The target was a PemK/MazF family toxin of a type II toxin-antitoxin system from Chloroflexota.

Target sequence: MVSLVARHSGAERLTMVGDIVILPFPYADSADAKPRPTVLLADVGNGRYADWIVCPVTTSKIPHLRAIPISPADLLAGSLDPDSKVRPDRLATLAESRFGNTVARLTDAKLAEILAAVRSQF

Starting antibody Fv, with heavy and light chains each numbered sequentially: VH: EVQLVESGGGLVQPGGSLRLSCAASGFSIRDVRMHWVRQAPGKGLEWVAEFDYRFGTTYYADSVKGRFTISADTSKNTAYLQMNSLRAEDTAVYYCARSVDRRDGTNLGYVIDYWGQGTLVTVSS VL: DIQMTQSPSSLSASVGDRVTITCRASQSIMSLLAWYQQKPGKAPKLLIYSASTLESGVPSRFSGSRSGTDFTLTISSLQPEDFATYYCQQTLSPPYTFGQGTKVEIK

Predicted structure:
């Protein structure tokens, strides 16, 4: 019974859904991934390491239909650069071993908006 | 009480090797990231290496890459820095440090929160 | 690599003065910056993390702030025990570079 606390809904888990972490995110149009803020959407790992479904954050000025702006009010913790927006159409699965530091955490409301946008693509 | 105790420093000739040890107590090195940071006499701090036991990942400063290896023995709760092909510019006090993910209130991310007292490495002929 | 430019390199101040030390990152590190205090012959000690959060046990006269890539450590009323060298460190990604340090002398 003592270990049940560790298994309940991430009570002891440091990394969680809605975190934004630095990691080398692979873009389809780039041979090399560059570190960027990346939203954690789902823990899908079952082995020695957690694997996460993720999507990137960008400050690109190029318009994109599905990009979702992130403002300071959308963060429970941490910060992002001005004009940050998430690309829910750029999904990837990456190992937690590749994560750098955590830079921010989304509010539940903004996370729900992002997840809805991801789901709407299917 | 958290403690980090470095040992293994000393005088070595250029081209030589040393292994530094960092005995940890009050926490498990499996649960944190371990670092080495050095300070040349009268100079500032230079980050050297990081090890994360959970994933087996290592990172090194360019100045030591290929010459230094960070490792750990979790049964002894001890981190190590193997230093090969030593140069005069490697002369420094070497600190062992840990970093923990600070998740409190509005704060996030790993930060070094405890340092050992350091061990002196002198590289000279 | 992210360069951290710290200024001034040294300063002298009287007990009770407000002291300000700045650190500039060469690129965005968001708020991932720590401040350390190092007294002569001793290991560094964490003062502030996440740019502005005070480490437990650190006196409230210490504070940190961020404006873009510019970070500031402030000591609101300098005390004799604050004689030390102060370092900033970016904690975003390796190599986790330090600033060059600021030596604070009490006069």
């Amino acid at each position: 019974m003592v270990s049940l606390v560790a298994r309940h809904s991430g009570a002891e888990r440091l990394t969680m859904v809605g975190d934004i972490v630095i990691l080398p995110f692979p873009y389809a149009d780039s041979a090399d991934a560059k570190p960027r803020p990346t939203v954690l959407l789902a823990d899908v790992g079952n082995g020695r390491y957690a694997d996460w479904i993720v999507c990137p954050v960008t400050t690109s000025k190029i318009p994109h239909l599905r990009a979702i702006p992130i403002s300071p009010a959308d963060l429970l913790a941490g910060s992002l650069d001005p004009d940050s927006k998430v690309r829910p159409d750029r999904l990837a699965t990456l190992a937690e071993s590749r994560f750098g530091n955590t830079v921010a955490r989304l509010t539940d409301a903004k996370l729900a908006e992002i997840l809805a946008a991801v789901r709407s693509q299917f | 009480e958290v403690q980090l105790v470095e040992s293994g420093g000393g005088l070595v000739q250029p081209g030589g090797s040393l292994r530094l040890s960092c005995a940890a107590s009050g926490f498990s090195i499996r649960d944190v990231r371990m670092h080495w940071v050095r300070q040349a006499p009268g100079k500032g701090l230079e980050w050297v290496a990081e090890f994360d036991y959970r994933f087996g990942t290592t990172y090194y400063a360019d100045s030591v890459k290929g010459r230094f290896t960070i490792s750990a023995d979790t049964s002894k709760n001890t981190a190590y820095l193997q230093m090969n092909s030593l140069r005069a510019e490697d002369t420094a006090v070497y600190y062992c440090a840990r970093s923990v993910d600070r998740r409190d209130g509005t704060n996030l991310g790993y930060v070094i929160d405890y340092w050992g007292q350091g061990t002196l490495v002198t590289v000279s002929s | 690599d992210i360069q951290m430019t710290q200024s001034p390199s040294s300063l002298s101040a009287s007990v009770g003065d407000r002291v300000t030390i700045t650190c500039r990152a060469s690129q965005s590190i968001m708020s991932l910056l720590a401040w350390y205090q190092q007294k002569p012959g001793k290991a560094p000690k964490l003062l502030i993390y996440s740019a502005s959060t005070l480490e437990s046990g650190v006196p409230s006269r210490f504070s940190g702030s961020r404006s873009g890539t510019d970070f500031t450590l402030t000591i609101s009323s300098l005390q004799p025990e604050d004689f030390a060298t102060y370092y900033c460190q970016q904690t975003l990604s390796p190599p986790y570079t330090f600033g060059q340090g600021t030596k604070v002398e009490i006069k």

All structures and outcomes here were computed, with binding judged from predicted interfaces rather than measured.

## Design 1: heavy L108S

Heavy L108S ranked far worse than the starting antibody. This CDR-H3 leucine had rested against target A77, T102, A104 and R105, and with serine there, no reliable binding pose emerged. A small polar side chain probably could not replace the leucine's nonpolar bulk on that patch, so leucine stayed.

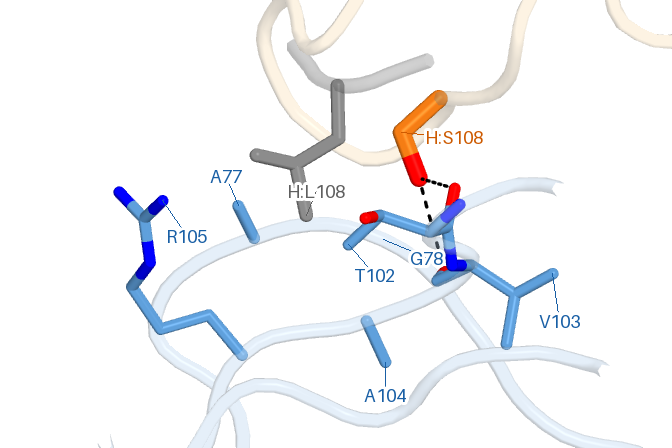
Heavy L108S is shown near target A77, T102, A104 and R105, with the old side chain gray, the new one orange and target residues blue. Throughout, dashed lines are the polar contacts of just the one model drawn; some don't hold up in repeat predictions, and the text doesn't count them.

## Design 2: light L92F

Light L92F brought a predicted gain and became the best design so far. In CDR-L3, leucine had touched target I22, whereas phenylalanine reached both I22 and P35. A broad aromatic ring plausibly covered these nonpolar side chains better. The pose also shifted, bringing light S93 against P35 and letting heavy R33 hydrogen-bond to the target's F99 backbone.

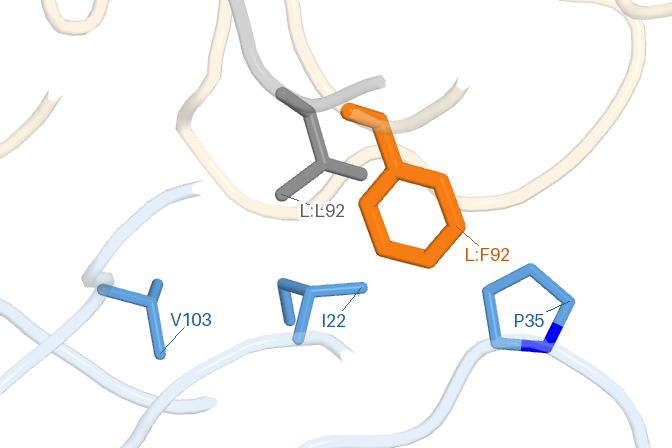
Light L92F is shown with target I22, P35 and V103.

## Design 3: heavy G109E

With heavy G109E, the antibody underperformed badly in silico. The CDR-H3 glycine had only grazed target N101 and T102, while glutamate found no lasting contact and the antibody adopted a different pose. There may have been no room for a charged side chain, or the loop may have needed glycine's flexibility. Glycine was kept.

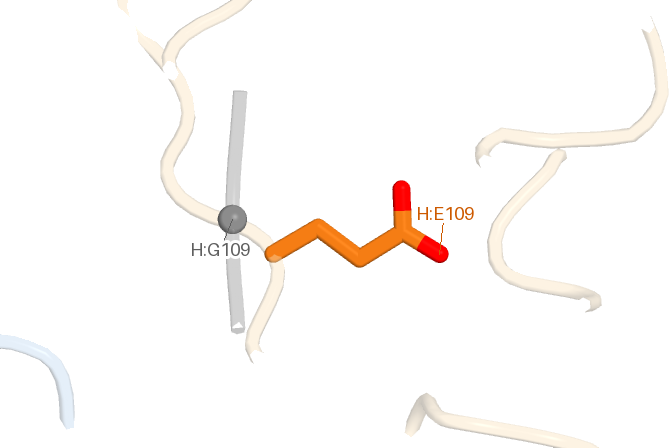
Heavy G109E is shown with the old binder laid onto the new pose and no target residue close enough to draw.

## Design 4: heavy F55K + light S93Y

Heavy F55K + light S93Y ranked better, and both substitutions were carried forward. In CDR-H2, phenylalanine had lain against target E96 and S97; lysine instead hydrogen-bonded to the F99 backbone. In CDR-L3, serine had touched only target P35, but tyrosine spread across I22, P24, P35 and G100 and hydrogen-bonded to the R98 backbone.

Tyrosine's ring and hydroxyl seemed well suited to a nonpolar patch edged by exposed backbone. However, the pose shifted and heavy R103 lost its salt bridge to target D19, among other changes, and neither substitution could be credited alone.

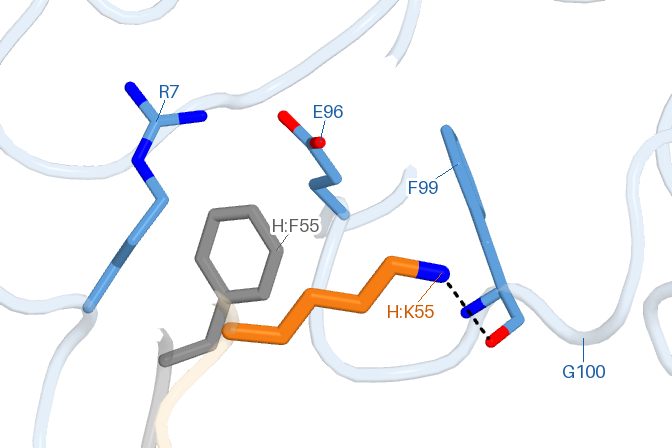
Heavy F55K is shown with target R7, E96, F99 and G100, with the old binder laid onto the new pose.

## Design 5: heavy D31S

Heavy D31S left the ranking essentially unchanged and was not kept. Neither aspartate nor serine at this CDR-H1 position held a steady contact with the target, which probably explained why removing the charge mattered so little.

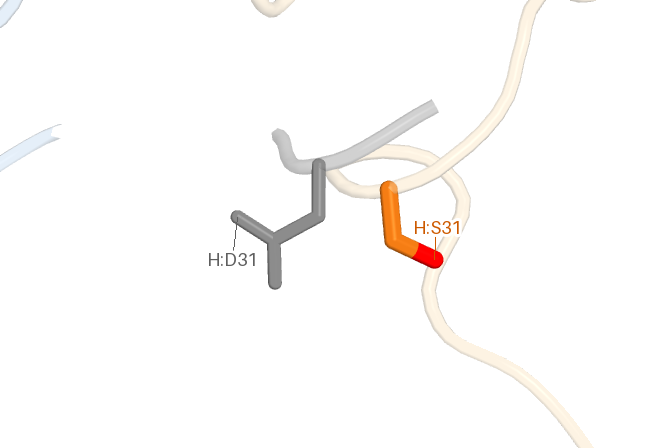
Heavy D31S is shown with no target residue close enough to draw.

## Design 6: heavy R54L

Heavy R54L ranked level with the best design so far. The CDR-H2 arginine had leaned on target L14, and leucine leaned on neighboring R13 instead. One packing contact apparently stood in for another, with little need for the positive charge. Arginine remained.

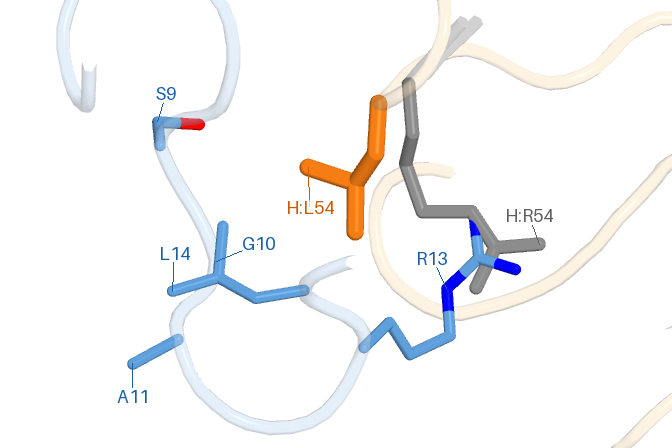
Heavy R54L is shown beside target S9, G10, A11, R13 and L14.

## Design 7: heavy R103Y + light F92N

Heavy R103Y + light F92N produced a large predicted loss, and both were discarded. In CDR-H3, tyrosine removed a positive charge near target R105 and packed against A77, which looked favorable in itself. At light 92, asparagine still touched target I22 but no longer reached P35, and heavy L108 also lost contact with target G78. Putting a small polar amide on a nonpolar patch was a plausible cause, although the paired substitutions left the blame uncertain.

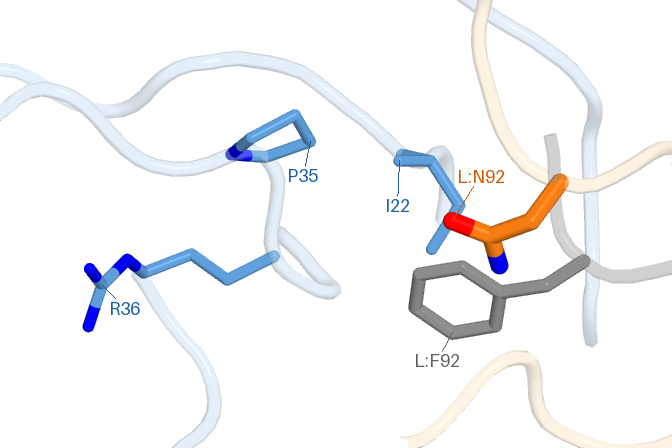
Light F92N is shown with target I22, P35 and R36.

## Design 8: heavy R103S

On its own, heavy R103S gave neither a predicted gain nor a loss, and it was set aside. Serine removed the like-charge pairing with target R105 but made no steady contact. The pose shifted, with light Q27 gaining a hydrogen bond to the target's P35 backbone and heavy L108 leaving A77. The arginine thus appeared dispensable, which pointed toward light F92N in the previous design without clearing the tyrosine.

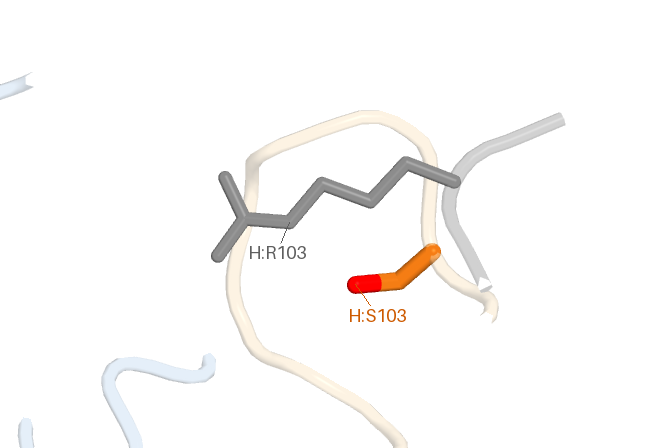
Heavy R103S is shown with the old binder laid onto the new pose and no target residue near enough to draw.

## Design 9: heavy R54K + heavy Y110L

Heavy R54K + heavy Y110L performed about as well in silico as the best design so far, and neither was retained. Lysine preserved arginine's charge and its contact with target L14. In CDR-H3, tyrosine had packed against target N101, which leucine only brushed. The aromatic ring seemed unnecessary there, at least alongside the lysine.

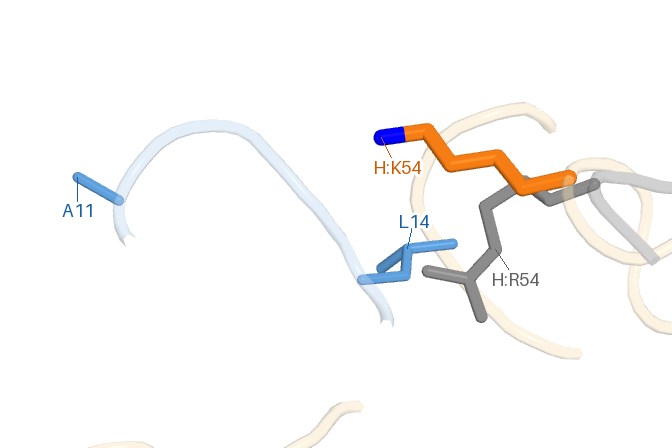
Heavy R54K is shown next to target A11 and L14.

## Design 10: heavy Y53K

The ranking held steady with heavy Y53K. This CDR-H2 tyrosine had both packed against and hydrogen-bonded to target H8, whereas lysine had no consistent partner. In the shifted pose, heavy Y59 gained a hydrogen bond to the target's F99 backbone. Either that compensated or the H8 contact contributed little. Tyrosine stayed.

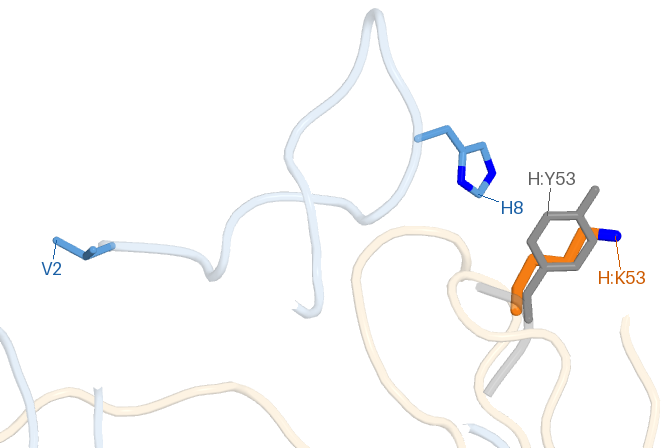
Heavy Y53K is shown with target V2 and H8.

## Design 11: heavy T106I

Heavy T106I ranked about the same and was not adopted. The CDR-H3 threonine had formed a backbone-to-backbone hydrogen bond with target G78, while isoleucine merely skimmed G78 and S79. Elsewhere, heavy Y59 and light Q27 gained hydrogen bonds as some packing was lost. The more hydrophobic side chain evidently found little to grip on this target loop.

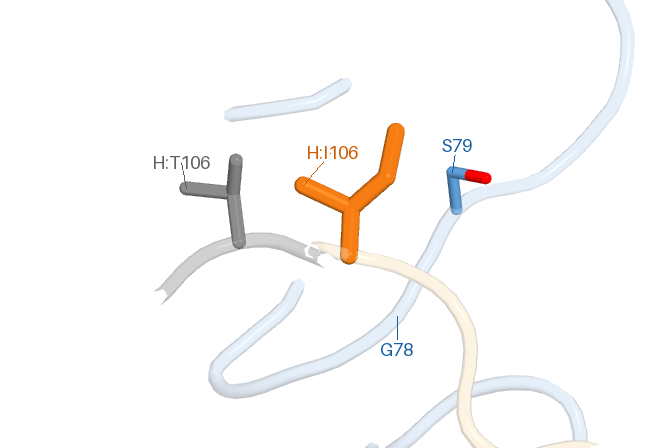
Heavy T106I is shown near target G78 and S79, with the old binder laid onto the new pose.

## Design 12: light L32Y + light F92L

Light L32Y + light F92L underperformed the best design so far in silico, so both were dropped. In CDR-L1, tyrosine preserved leucine's packing on target V103 and added a hydrogen bond to the T102 backbone. Leucine at light 92 kept target I22 and bonded through its backbone to N101, but gave up P35. Light Y93 also lost its bond to the target's R98 backbone. Reduced coverage by CDR-L3 may have outweighed the new hydrogen bonds, though the two effects were not separated.

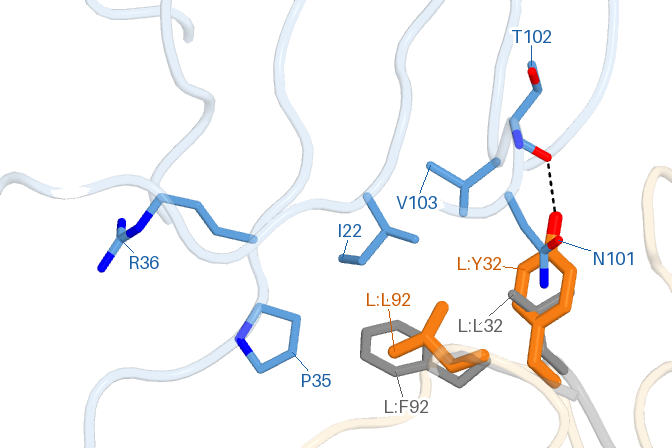
Light L32Y + light F92L are shown with target I22, P35, R36, N101, T102 and V103.

## Design 13: heavy D101L

Heavy D101L outperformed the best design so far in silico and took its place. The CDR-H3 aspartate had no steady target contact by this stage, and leucine only just reached target T102, so direct contact hardly explained the gain. Elsewhere, heavy K55 packed against target E96, heavy Y59 bonded to the F99 backbone, and heavy R33 switched from N101 to the G100 backbone. Removing an unpartnered charge near the interface may have helped these neighbors settle.

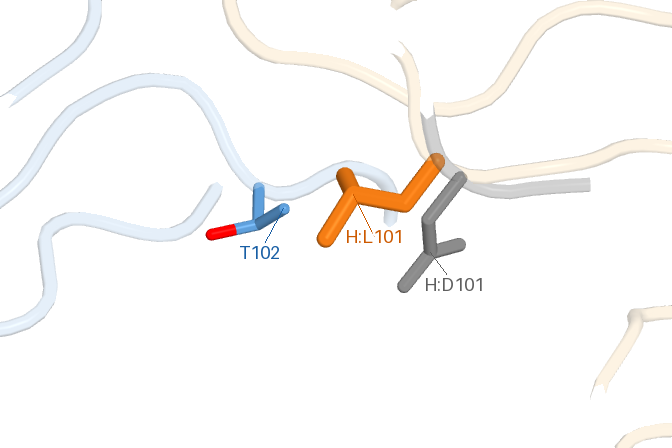
Heavy D101L is shown beside target T102.

## Design 14: light F92L

Taken alone, light F92L ranked far worse. Phenylalanine had covered target I22 and P35, while leucine kept I22 and a backbone hydrogen bond to N101 but again missed P35. The pose shifted, costing heavy K55 its packing on target E96 and heavy Y53 its bond to H8, although other contacts formed. This reversal isolated the position and supported the inference that the ring's reach to P35 mattered. Phenylalanine was retained.

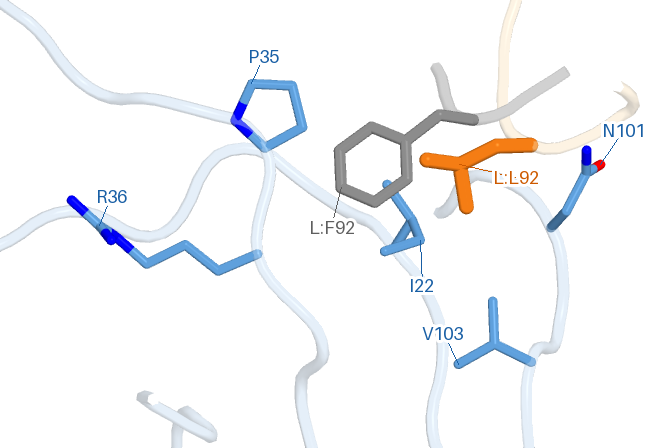
Light F92L is shown with target I22, P35, R36, N101 and V103.

## Design 15: heavy R54L

Heavy R54L, now in the presence of heavy L101, again made no appreciable difference to the ranking. Arginine's contact with target L14 gave way to a faint one between leucine and R13. As the pose shifted, heavy D52 formed a salt bridge with target R13 and heavy Y53 left H8. This edge of the interface seemed able to trade contacts freely, and arginine stayed.

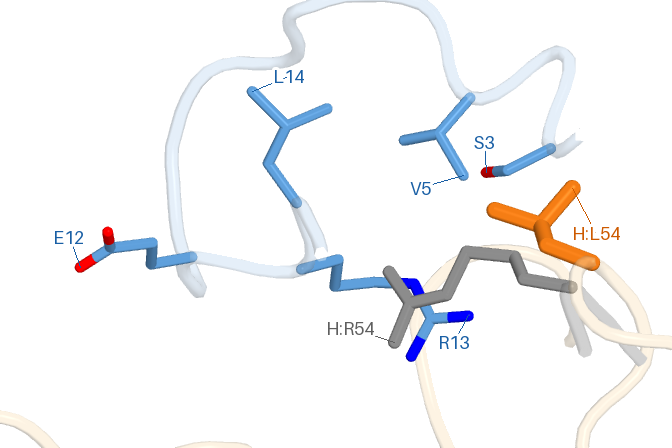
Heavy R54L is shown with target S3, V5, E12, R13 and L14.

## Design 16: heavy T106P

Heavy T106P tied, roughly, with the best design so far and was not carried forward. Threonine's backbone had by now paired with target S79, and proline preserved that hydrogen bonding, although heavy Y53 lost its bond to target H8. Contacts made through the backbone probably explained why threonine, isoleucine and proline were all tolerated here.

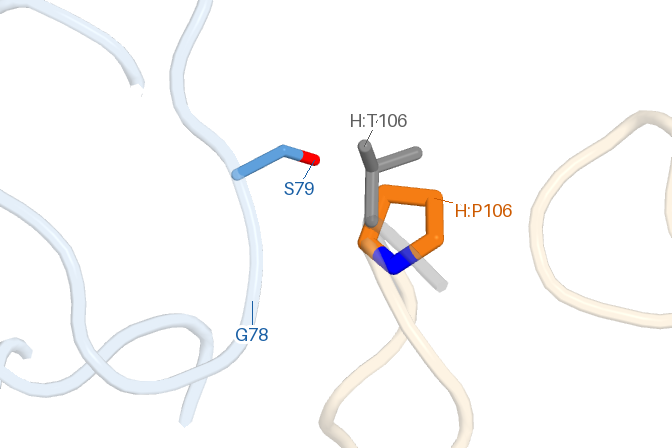
Heavy T106P is shown beside target G78 and S79.

## What the predictions favored

The best overall was design 13, which carried heavy F55K + heavy D101L + light L92F + light S93Y. It ranked far better than the start and had a confidently predicted interface.

Final sequence: VH: EVQLVESGGGLVQPGGSLRLSCAASGFSIRDVRMHWVRQAPGKGLEWVAEFDYRKGTTYYADSVKGRFTISADTSKNTAYLQMNSLRAEDTAVYYCARSVLRRDGTNLGYVIDYWGQGTLVTVSS VL: DIQMTQSPSSLSASVGDRVTITCRASQSIMSLLAWYQQKPGKAPKLLIYSASTLESGVPSRFSGSRSGTDFTLTISSLQPEDFATYYCQQTFYPPYTFGQGTKVEIK

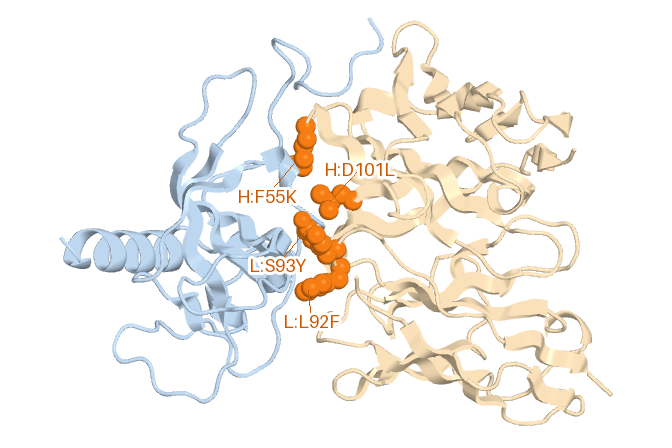
The whole final complex is shown with the target pale blue, the binder pale orange and side chains that differ from the start as orange spheres.

The predictions favored nonpolar coverage of two target patches. One, around I22, P24 and P35, suited phenylalanine at light 92, the best-supported choice, with tyrosine beside it at light 93. The other, around A77, V103 and A104, suited leucine at heavy 108. Light M30 and L32 added packing on target V103, and light R66 paired with target D81, though none was varied alone.

Between the patches, the target's stretch from S97 to N101 offered hydrogen bonds, mostly through its backbone, to heavy R33, Y59 and Y110 and light T91, F92 and Y93. Lysine at heavy 55 formed a salt bridge with target E96, but its benefit was seen only together with light Y93. Leucine was preferred to aspartate at heavy 101, while heavy 31, 53, 54, 103 and 106 tolerated substitution without a predicted gain.

The predictions argued against a small polar residue at heavy 108, glutamate in place of glycine at heavy 109, and any side chain at light 92 that fell short of target P35.